The target is carbon monoxide dehydrogenase subunit G from Bacteroidota, possibly a single domain of it.

Target sequence: MQLTGSHVVNAPVQTIWAMLMDTDVLAQIVPAVSRLEKVAENEYKAIAEIKLGPVSGSFSGSLSLADIRENEGYTLLVKQNSKIGNADATVNMALKPVGDNQTEVSFDGNARLSGLLARTGQRVISGVATTLTKQFFENLEGAVANAQ

Starting binder sequence: EDFDLDFLDDDSSATRAVRRFFRRYGDRATLEDFVDLFNRLLEIGEEEDLSREARRILRRVASEVFKEKNDDDYALLFSLYFLAFIAYLEELQ

Backbone model:
Amino acid sequence: MQLTGSHVVNAPVQTIWAMLMDTDVLAQIVPAVSRLEKVAENEYKAIAEIKLGPVSGSFSGSLSLADIRENEGYTLLVKQNSKIGNADATVNMALKPVGDNQTEVSFDGNARLSGLLARTGQRVISGVATTLTKQFFENLEGAVANAQ
Amino acid sequence: EDFDLDFLDDDSSATRAVRRFFRRYGDRATLEDFVDLFNRLLEIGEEEDLSREARRILRRVASEVFKEKNDDDYALLFSLYFLAFIAYLEELQ
């Protein structure tokens, strides 16, 4: 499944970069993640908490940063294992200044699901990706607003 | 088998699908069975332009089921459908 998104944020590239490298801030930006626990350099255990209407749950997975290029981007490697299936994602993040106080944040990646998660079908998976992408950029905008 | 289904008080396609599901499976439905039901609710919402109604029914079914089977597998699976419905509702606006 292809994962892509792009959004222009009203902040300098250095501000956005600092946020994406700050694990406490990153945990606030990544949808559903409540905290990132460092297990090695650039490797984290991700704790996700979901509360959507009547449904709540807690999940864990891993998140790794690779190919880090200061103020330019990095690659996110996400893995989640569960009894009903696994999810693995590789997401290339890129920052591009497009004005004095404007940065284009984009990503391009791929995700693979297995088991019952995959059996939900392409319609569900595409909708989830769309919603999570929107939430990511909304959370990023919120983090920027709070820092300024 | 004792889910509270009083909210199924109309004759919509979504309500009929849920009634048929619980008549067939009762409290013995598996997570795979719920995948089939919720995929059917998505189809109904899209095909009949009833996405808000289908989401309402899905949410209430999930609420009743989760009262009895509130574990992380159910939470994860049901959350995928809630997130998917958000995208579809925004596309229809």
């Amino acid at each position: 499944m292809q994962l892509t998104g792009s959004h222009v944020v009203n902040a300098p590239v250095q501000t956005i970069w600092a946020m994406l490298m700050d694990t406490d801030v990153l945990a606030q930006i990544v949808p559903a993640v409540s905290r990132l626990e460092k297990v090695a350099e650039n490797e984290y255990k991700a704790i996700a908490e979901i509360k959507l209407g009547p449904v709540s749950g807690s999940f864990s997975g891993s998140l790794s940063l690779a190919d880090i290029r200061e103020n330019e981007g990095y690659t996110l490697l996400v893995k989640q294992n569960s009894k009903i299936g696994n999810a693995d994602a590789t997401v290339n993040m890129a920052l591009k200044p497009v004005g004095d106080n404007q940065t284009e944040v984009s990503f391009d990646g791929n995700a693979r699901l297995s088991g019952l998660l995959a059996r939900t079908g392409q319609r569900v998976i595409s909708g989830v990706a769309t919603t999570l992408t929107k939430q990511f950029f909304e959370n990023l905008e919120g983090a920027v607003a709070n820092a300024q | 088998e004792d889910f509270d289904l009083d909210f199924l008080d109309d004759d919509s396609s979504a309500t009929r699908a849920v009634r048929r599901f619980f008549r067939r499976y009762g409290d013995r439905a598996t997570l795979e069975d719920f995948v089939d039901l919720f995929n059917r609710l998505l189809e109904i919402g899209e095909e009949e332009d009833l996405s808000r109604e289908a989401r309402r029914i899905l949410r209430r079914v999930a609420s009743e089921v989760f009262k009895e089977k509130n574990d992380d597998d159910y939470a994860l699976l049901f959350s995928l459908y809630f997130l998917a419905f958000i995208a579809y509702l925004e596309e229809l606006q």

All structures and outcomes below are computed predictions, untested by experiment.

## Design 1

The first substitutions are Glu43Phe/Phe78Trp/Glu90Asp. In the binder, Glu43 grazes target Arg123, Phe78 rests on target Val55, and Glu90 forms a salt bridge with target Lys134. Together they likely make a much looser binder than the starting parent sequence. Trp78 keeps Val55 and hydrogen-bonds to the target's Leu52 backbone, while Phe43 and Asp90 find no lasting partner. No single substitution can be blamed.

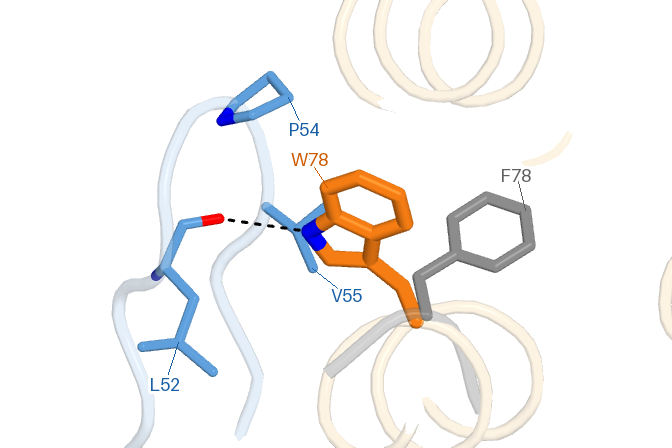
Phe78Trp beside target Leu52, Pro54 and Val55, with the old side chain gray, the new one orange and target residues blue. Dashes in these pictures mark polar contacts in a single prediction; the text goes by what most predictions agree on, which may be fewer bonds.

## Design 2

Phe66Gln replaces a ring in the binder's third helix that lies against target Val55. Taken on its own, it appears to strongly disfavor predicted binding. The binder can no longer be placed with confidence, probably because a polar amide covers valine poorly.

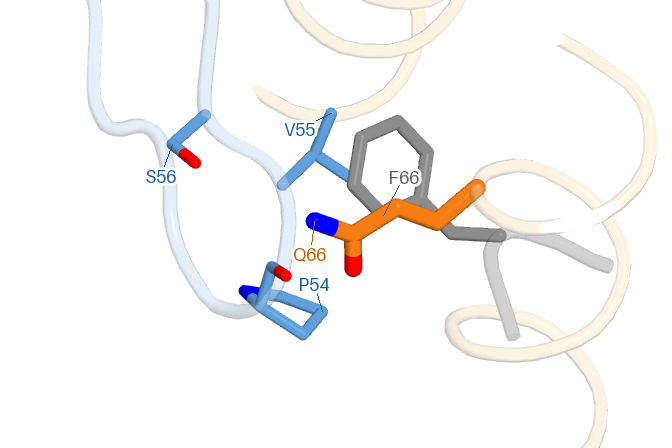
Phe66Gln with target Pro54, Val55 and Ser56.

## Design 3

Asp36His removes a carboxylate in the binder's second helix that pairs with target Arg119. No effect on affinity is expected. His36 makes no persistent contact, and binder Glu32 stops packing against Arg119, so this salt bridge seems dispensable.

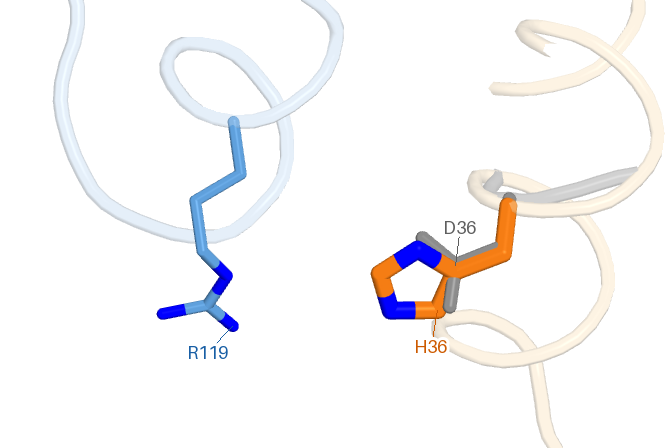
Asp36His with target Arg119.

## Design 4

Arg59Lys alters a binder residue that leans on target Pro54. Here the substitution keeps predicted binding steady. Lys59 loses the contact, which suggests that it contributes little.

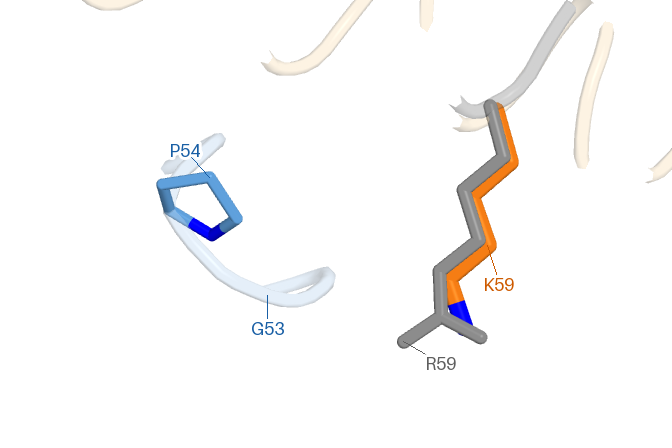
Arg59Lys with target Gly53 and Pro54.

## Design 5

Phe82Ala removes a ring in the binder's fourth helix that touches target Leu52, Pro54 and Val55. The binder is likely neither tighter nor looser than the parent sequence. Ala82 retains only Leu52, but binder Phe66 now reaches Pro54, perhaps compensating.

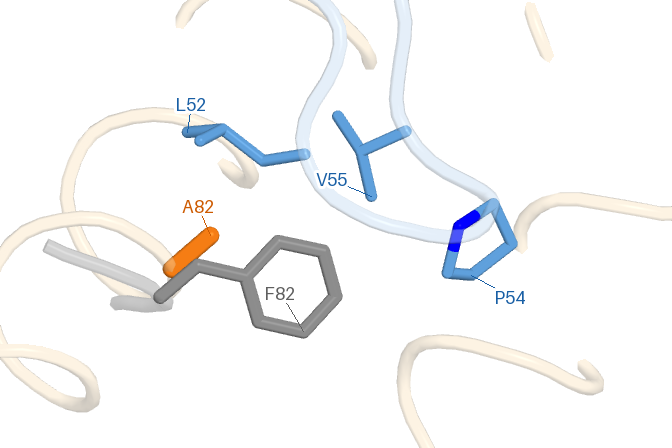
Phe82Ala with target Leu52, Pro54 and Val55.

## Design 6

Leu80Ile reshapes a binder side chain lying against target Val128. By itself, it appears binding-neutral in the prediction. Ile80 keeps that contact, so either aliphatic shape seems to serve. None of the substitutions so far is carried forward.

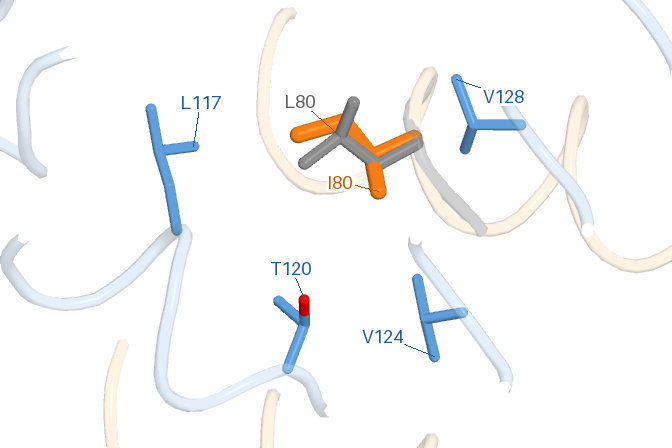
Leu80Ile with target Leu117, Thr120, Val124 and Val128.

## Design 7

Leu76Asn/Leu77Ala/Ala87Phe changes three nonpolar binder residues. Leu76 meets target Phe59, Ile84 and Leu117, Leu77 meets target Leu116, and Ala87 sits against target Gly127 and Thr130. The expected effect on affinity is severely detrimental, and the parent sequence stands. No reliable binding mode emerges. Stripping two leucines from a hydrophobic patch could be responsible, as could crowding by Phe87.

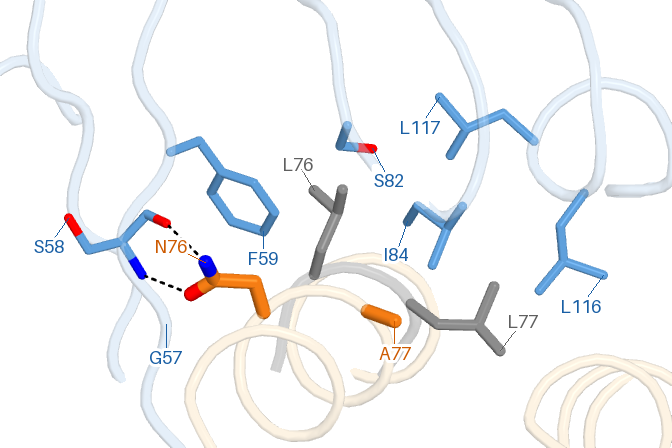
Leu76Asn/Leu77Ala with target Phe59, Ile84, Leu116 and Leu117.

## Design 8

In Phe66Gln/Asp72Leu/Ala75Tyr, binder Phe66 starts on target Val55, Asp72 touches target Phe59, and Ala75 skims the same strand. Here the substitutions sharply lower predicted binding and are discarded. The binder's position is again uncertain. Phe66Gln did this alone, so little can be inferred about the other two.

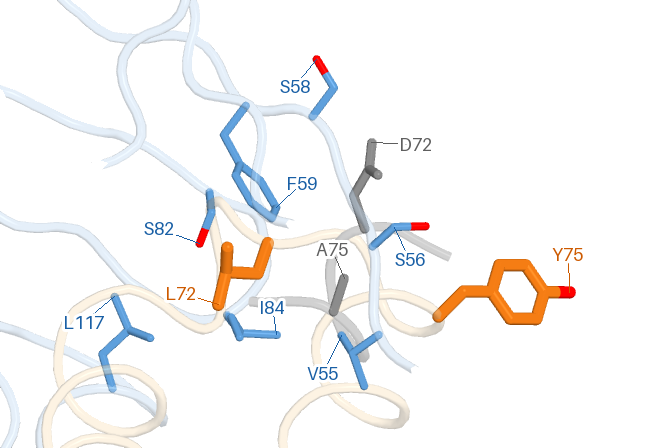
Asp72Leu/Ala75Tyr laid onto the parent's pose, near target Val55, Ser56, Ser58 and Phe59.

## Design 9

Ser79Tyr enlarges a residue in the binder's fourth helix that only just reaches target Ile50, Leu52 and Val55. It likely makes the binder tighter, and this design becomes the parent sequence. Tyr79 packs against Ile50 and Leu52. The ring probably fills hydrophobic space that serine left open, outweighing a few nonpolar contacts lost elsewhere.

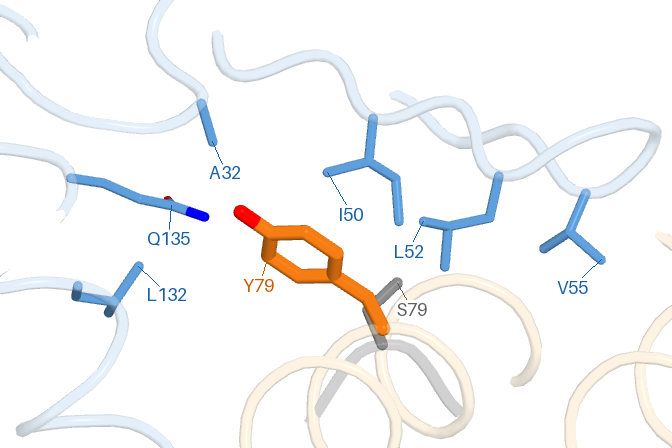
Ser79Tyr with target Ile50, Leu52, Val55 and Leu132.

## Design 10

Next comes Arg59Met/Ala87Asp/Glu90Arg. Binder Arg59 now has no regular partner, Ala87 lies against target Gly127 and Thr130 with a backbone hydrogen bond to Thr131, and Glu90 pairs with target Lys134. As a set, the substitutions appear to favor predicted binding, and all three enter the parent sequence. None of the new residues holds a target contact, although binder Leu31 gains target Ile84 and Leu116. The contacts do not readily explain the improvement, and no one substitution can be credited.

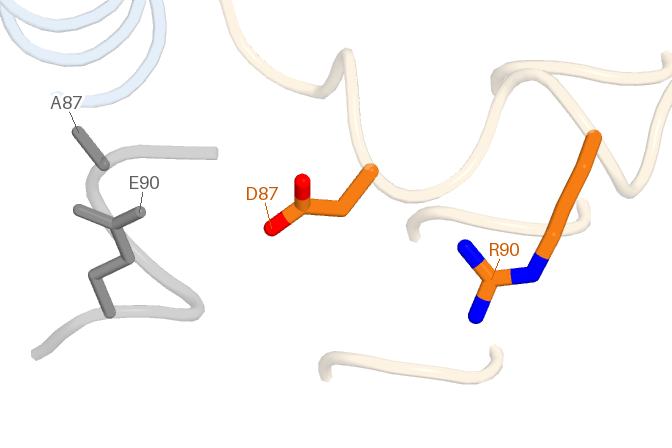
Ala87Asp/Glu90Arg, with the old binder laid onto the new pose and no target residue close enough to draw.

## Design 11

In Phe66Gln/Leu76Phe/Glu91Arg, binder Phe66 covers target Pro54 and Val55, Leu76 meets target Phe59, Ile84 and Leu117, and Glu91 has no stable contact. The expected effect on affinity is strongly detrimental. Phe76 keeps the leucine's partners and adds target Gln80, while Arg91 brushes target Thr130. Gln66 only grazes the surface that phenylalanine covered, and given design 2 it is the likeliest cause.

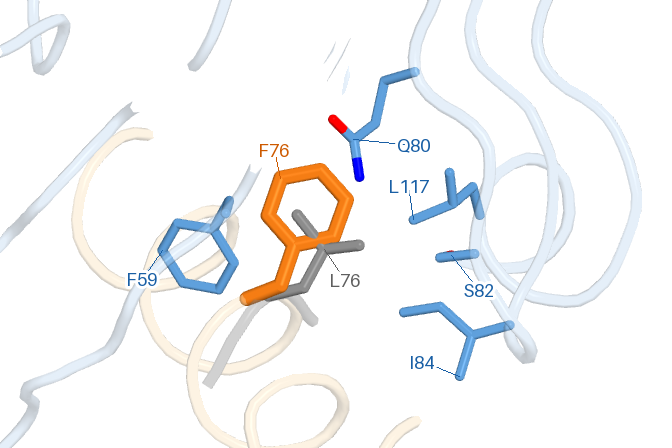
Leu76Phe with target Phe59, Gln80, Ile84 and Leu117.

## Design 12

Leu31Phe/Glu32Tyr/Leu83Ile alters binder Leu31, which touches target Ile84 and Leu116; Glu32, which touches target Leu116 and pairs with Arg119; and Leu83, which sits among target Leu52, Val128 and Leu132. Here the substitutions greatly lower predicted binding. Phe31 keeps both partners, Tyr32 trades the salt bridge for a hydrogen bond, and Ile83 packs against target Thr131 but loses Leu52 and Leu132. The lost charge pair or isoleucine's shorter reach may be responsible.

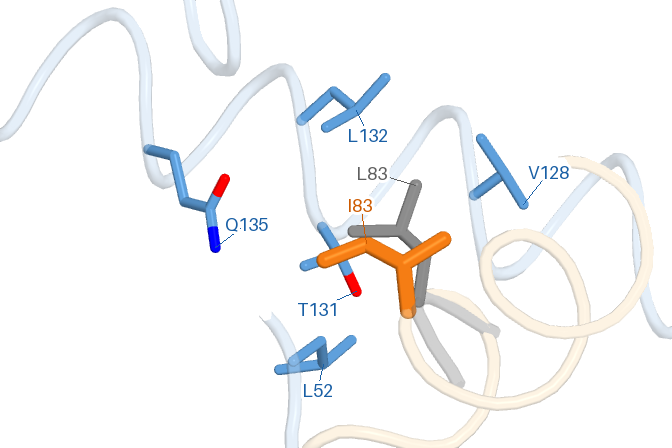
Leu83Ile with target Leu52, Val128, Thr131 and Leu132.

## Design 13

In Leu42Phe/Asp73Glu/Ala84Ile, binder Leu42 lightly touches target Arg123 and Val124, Asp73 pairs with target Lys83, and Ala84 fits against target Val124 and Gly127. The binder is likely far looser than the parent sequence. Phe42 gains packing on Val124, Glu73 touches Lys83 without a salt bridge, and Ile84 shifts from Gly127 to Val128. Added bulk may hold the helices apart, though the lost salt bridge could also matter.

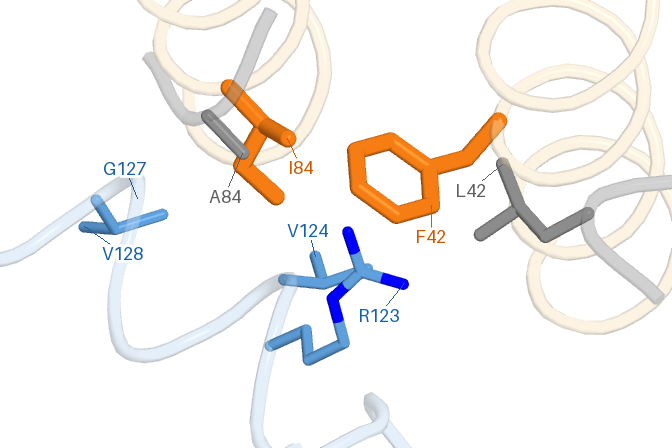
Ala84Ile/Leu42Phe with target Arg123, Val124, Gly127 and Val128.

## Design 14

Leu42Arg/Leu77Met/Leu92Ile replaces three binder leucines. Leu42 skims target Arg123 and Val124, Leu77 lies on target Ile84, Leu116 and Leu117, and Leu92 brushes target Pro54. Together they appear to disfavor predicted binding. Met77 keeps all three partners, Ile92 has none, and Arg42 lies against Arg123, where like charges may repel.

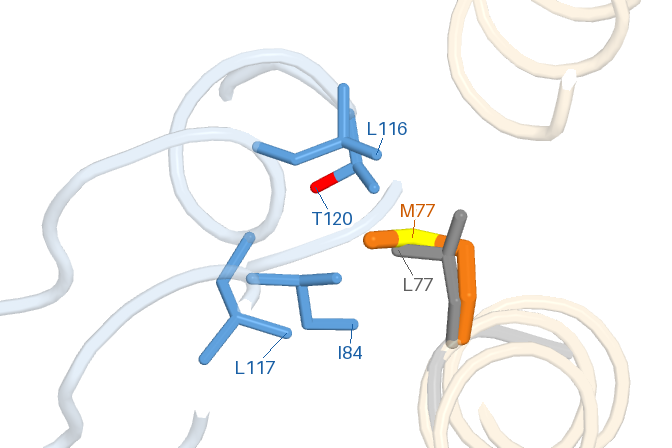
Leu77Met with target Ile84, Leu116, Leu117 and Thr120.

## Design 15

Ile44Val shortens a residue in the binder's second helix that has no sustained target contact. No effect on affinity is expected, and the parent sequence is retained. Val44 likewise stays off the interface, which probably explains the tolerance.

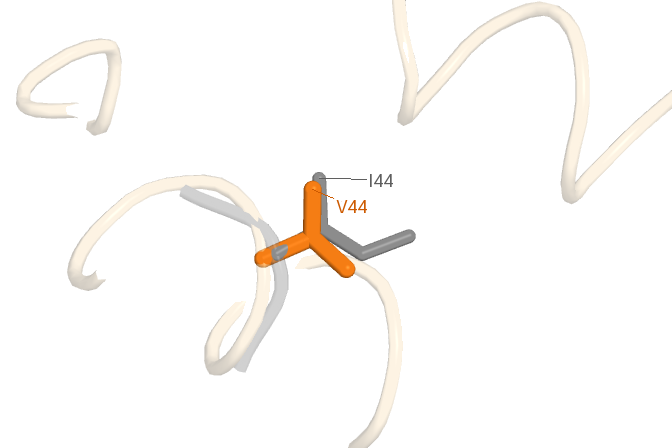
Ile44Val, with no target residue close enough to draw.

## Design 16

In Glu32Asp/Val35Phe/Leu77Arg, binder Glu32 and Val35 both meet target Leu116 and Arg119, and Leu77 covers target Ile84, Leu116 and Leu117. Here the substitutions lower predicted binding steeply. No dependable placement is found. Burying a charge in that hydrophobic patch is a plausible cause, but the shorter Asp32 and bulkier Phe35 may contribute.

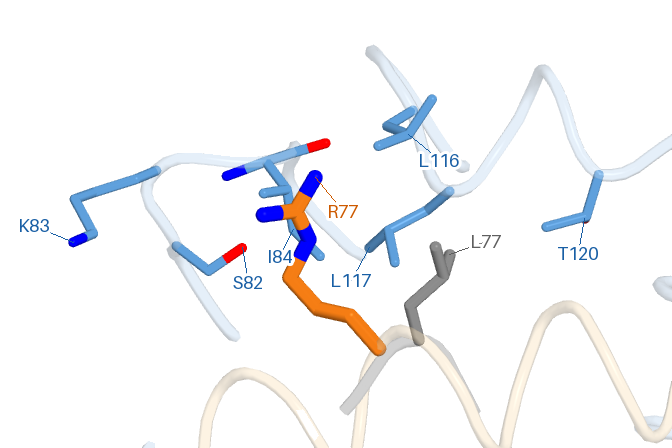
Leu77Arg laid onto the parent's pose, near target Lys83, Ile84, Leu116 and Leu117.

## The resulting binder

The best overall is design 10, carrying Arg59Met/Ser79Tyr/Ala87Asp/Glu90Arg. It is predicted to bind far better than the starting binder, through a confidently modelled interface.

Final sequence: EDFDLDFLDDDSSATRAVRRFFRRYGDRATLEDFVDLFNRLLEIGEEEDLSREARRILMRVASEVFKEKNDDDYALLFYLYFLAFIDYLRELQ

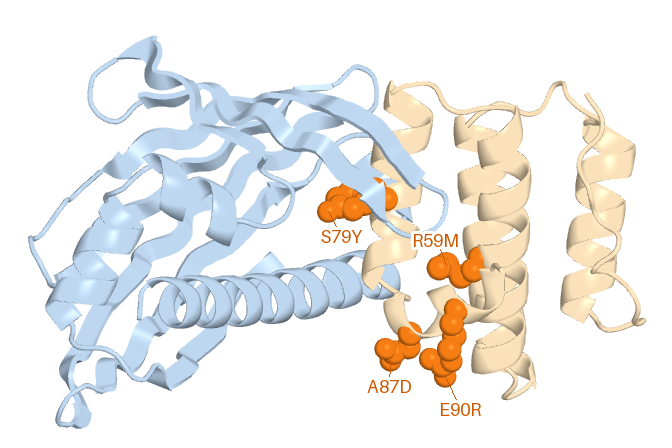
The final complex, with the target pale blue, the binder pale orange and side chains that differ from the start as orange spheres.

## What the target wants

The predictions favor broad hydrophobic coverage, mostly from the binder's fourth helix. Single substitutions give the clearest support to two aromatic residues: binder Phe66 on target Pro54 and Val55, and binder Tyr79 on target Ile50 and Leu52. Binder position 80 accepts leucine or isoleucine against target Val128.

Combined substitutions suggest, less firmly, keeping binder Leu76 and Leu77 on the patch around target Ile84 and Leu117, binder Leu83 between target Leu52 and Leu132, and a small residue at binder position 84 opposite target Gly127. The favored design also pairs binder Glu32, Glu46 and Asp73 with target Arg119, Arg123 and Lys83, respectively, though none is tested alone. The contacts of binder Asp36, Arg59, Phe82 and Glu90 seem expendable.

The predictions argue most clearly against glutamine at binder position 66. More tentatively, they disfavor polar or charged residues at binder positions 76 and 77, added bulk against the target helix around Val124 and Gly127, and positive charge at binder position 42, beside target Arg123.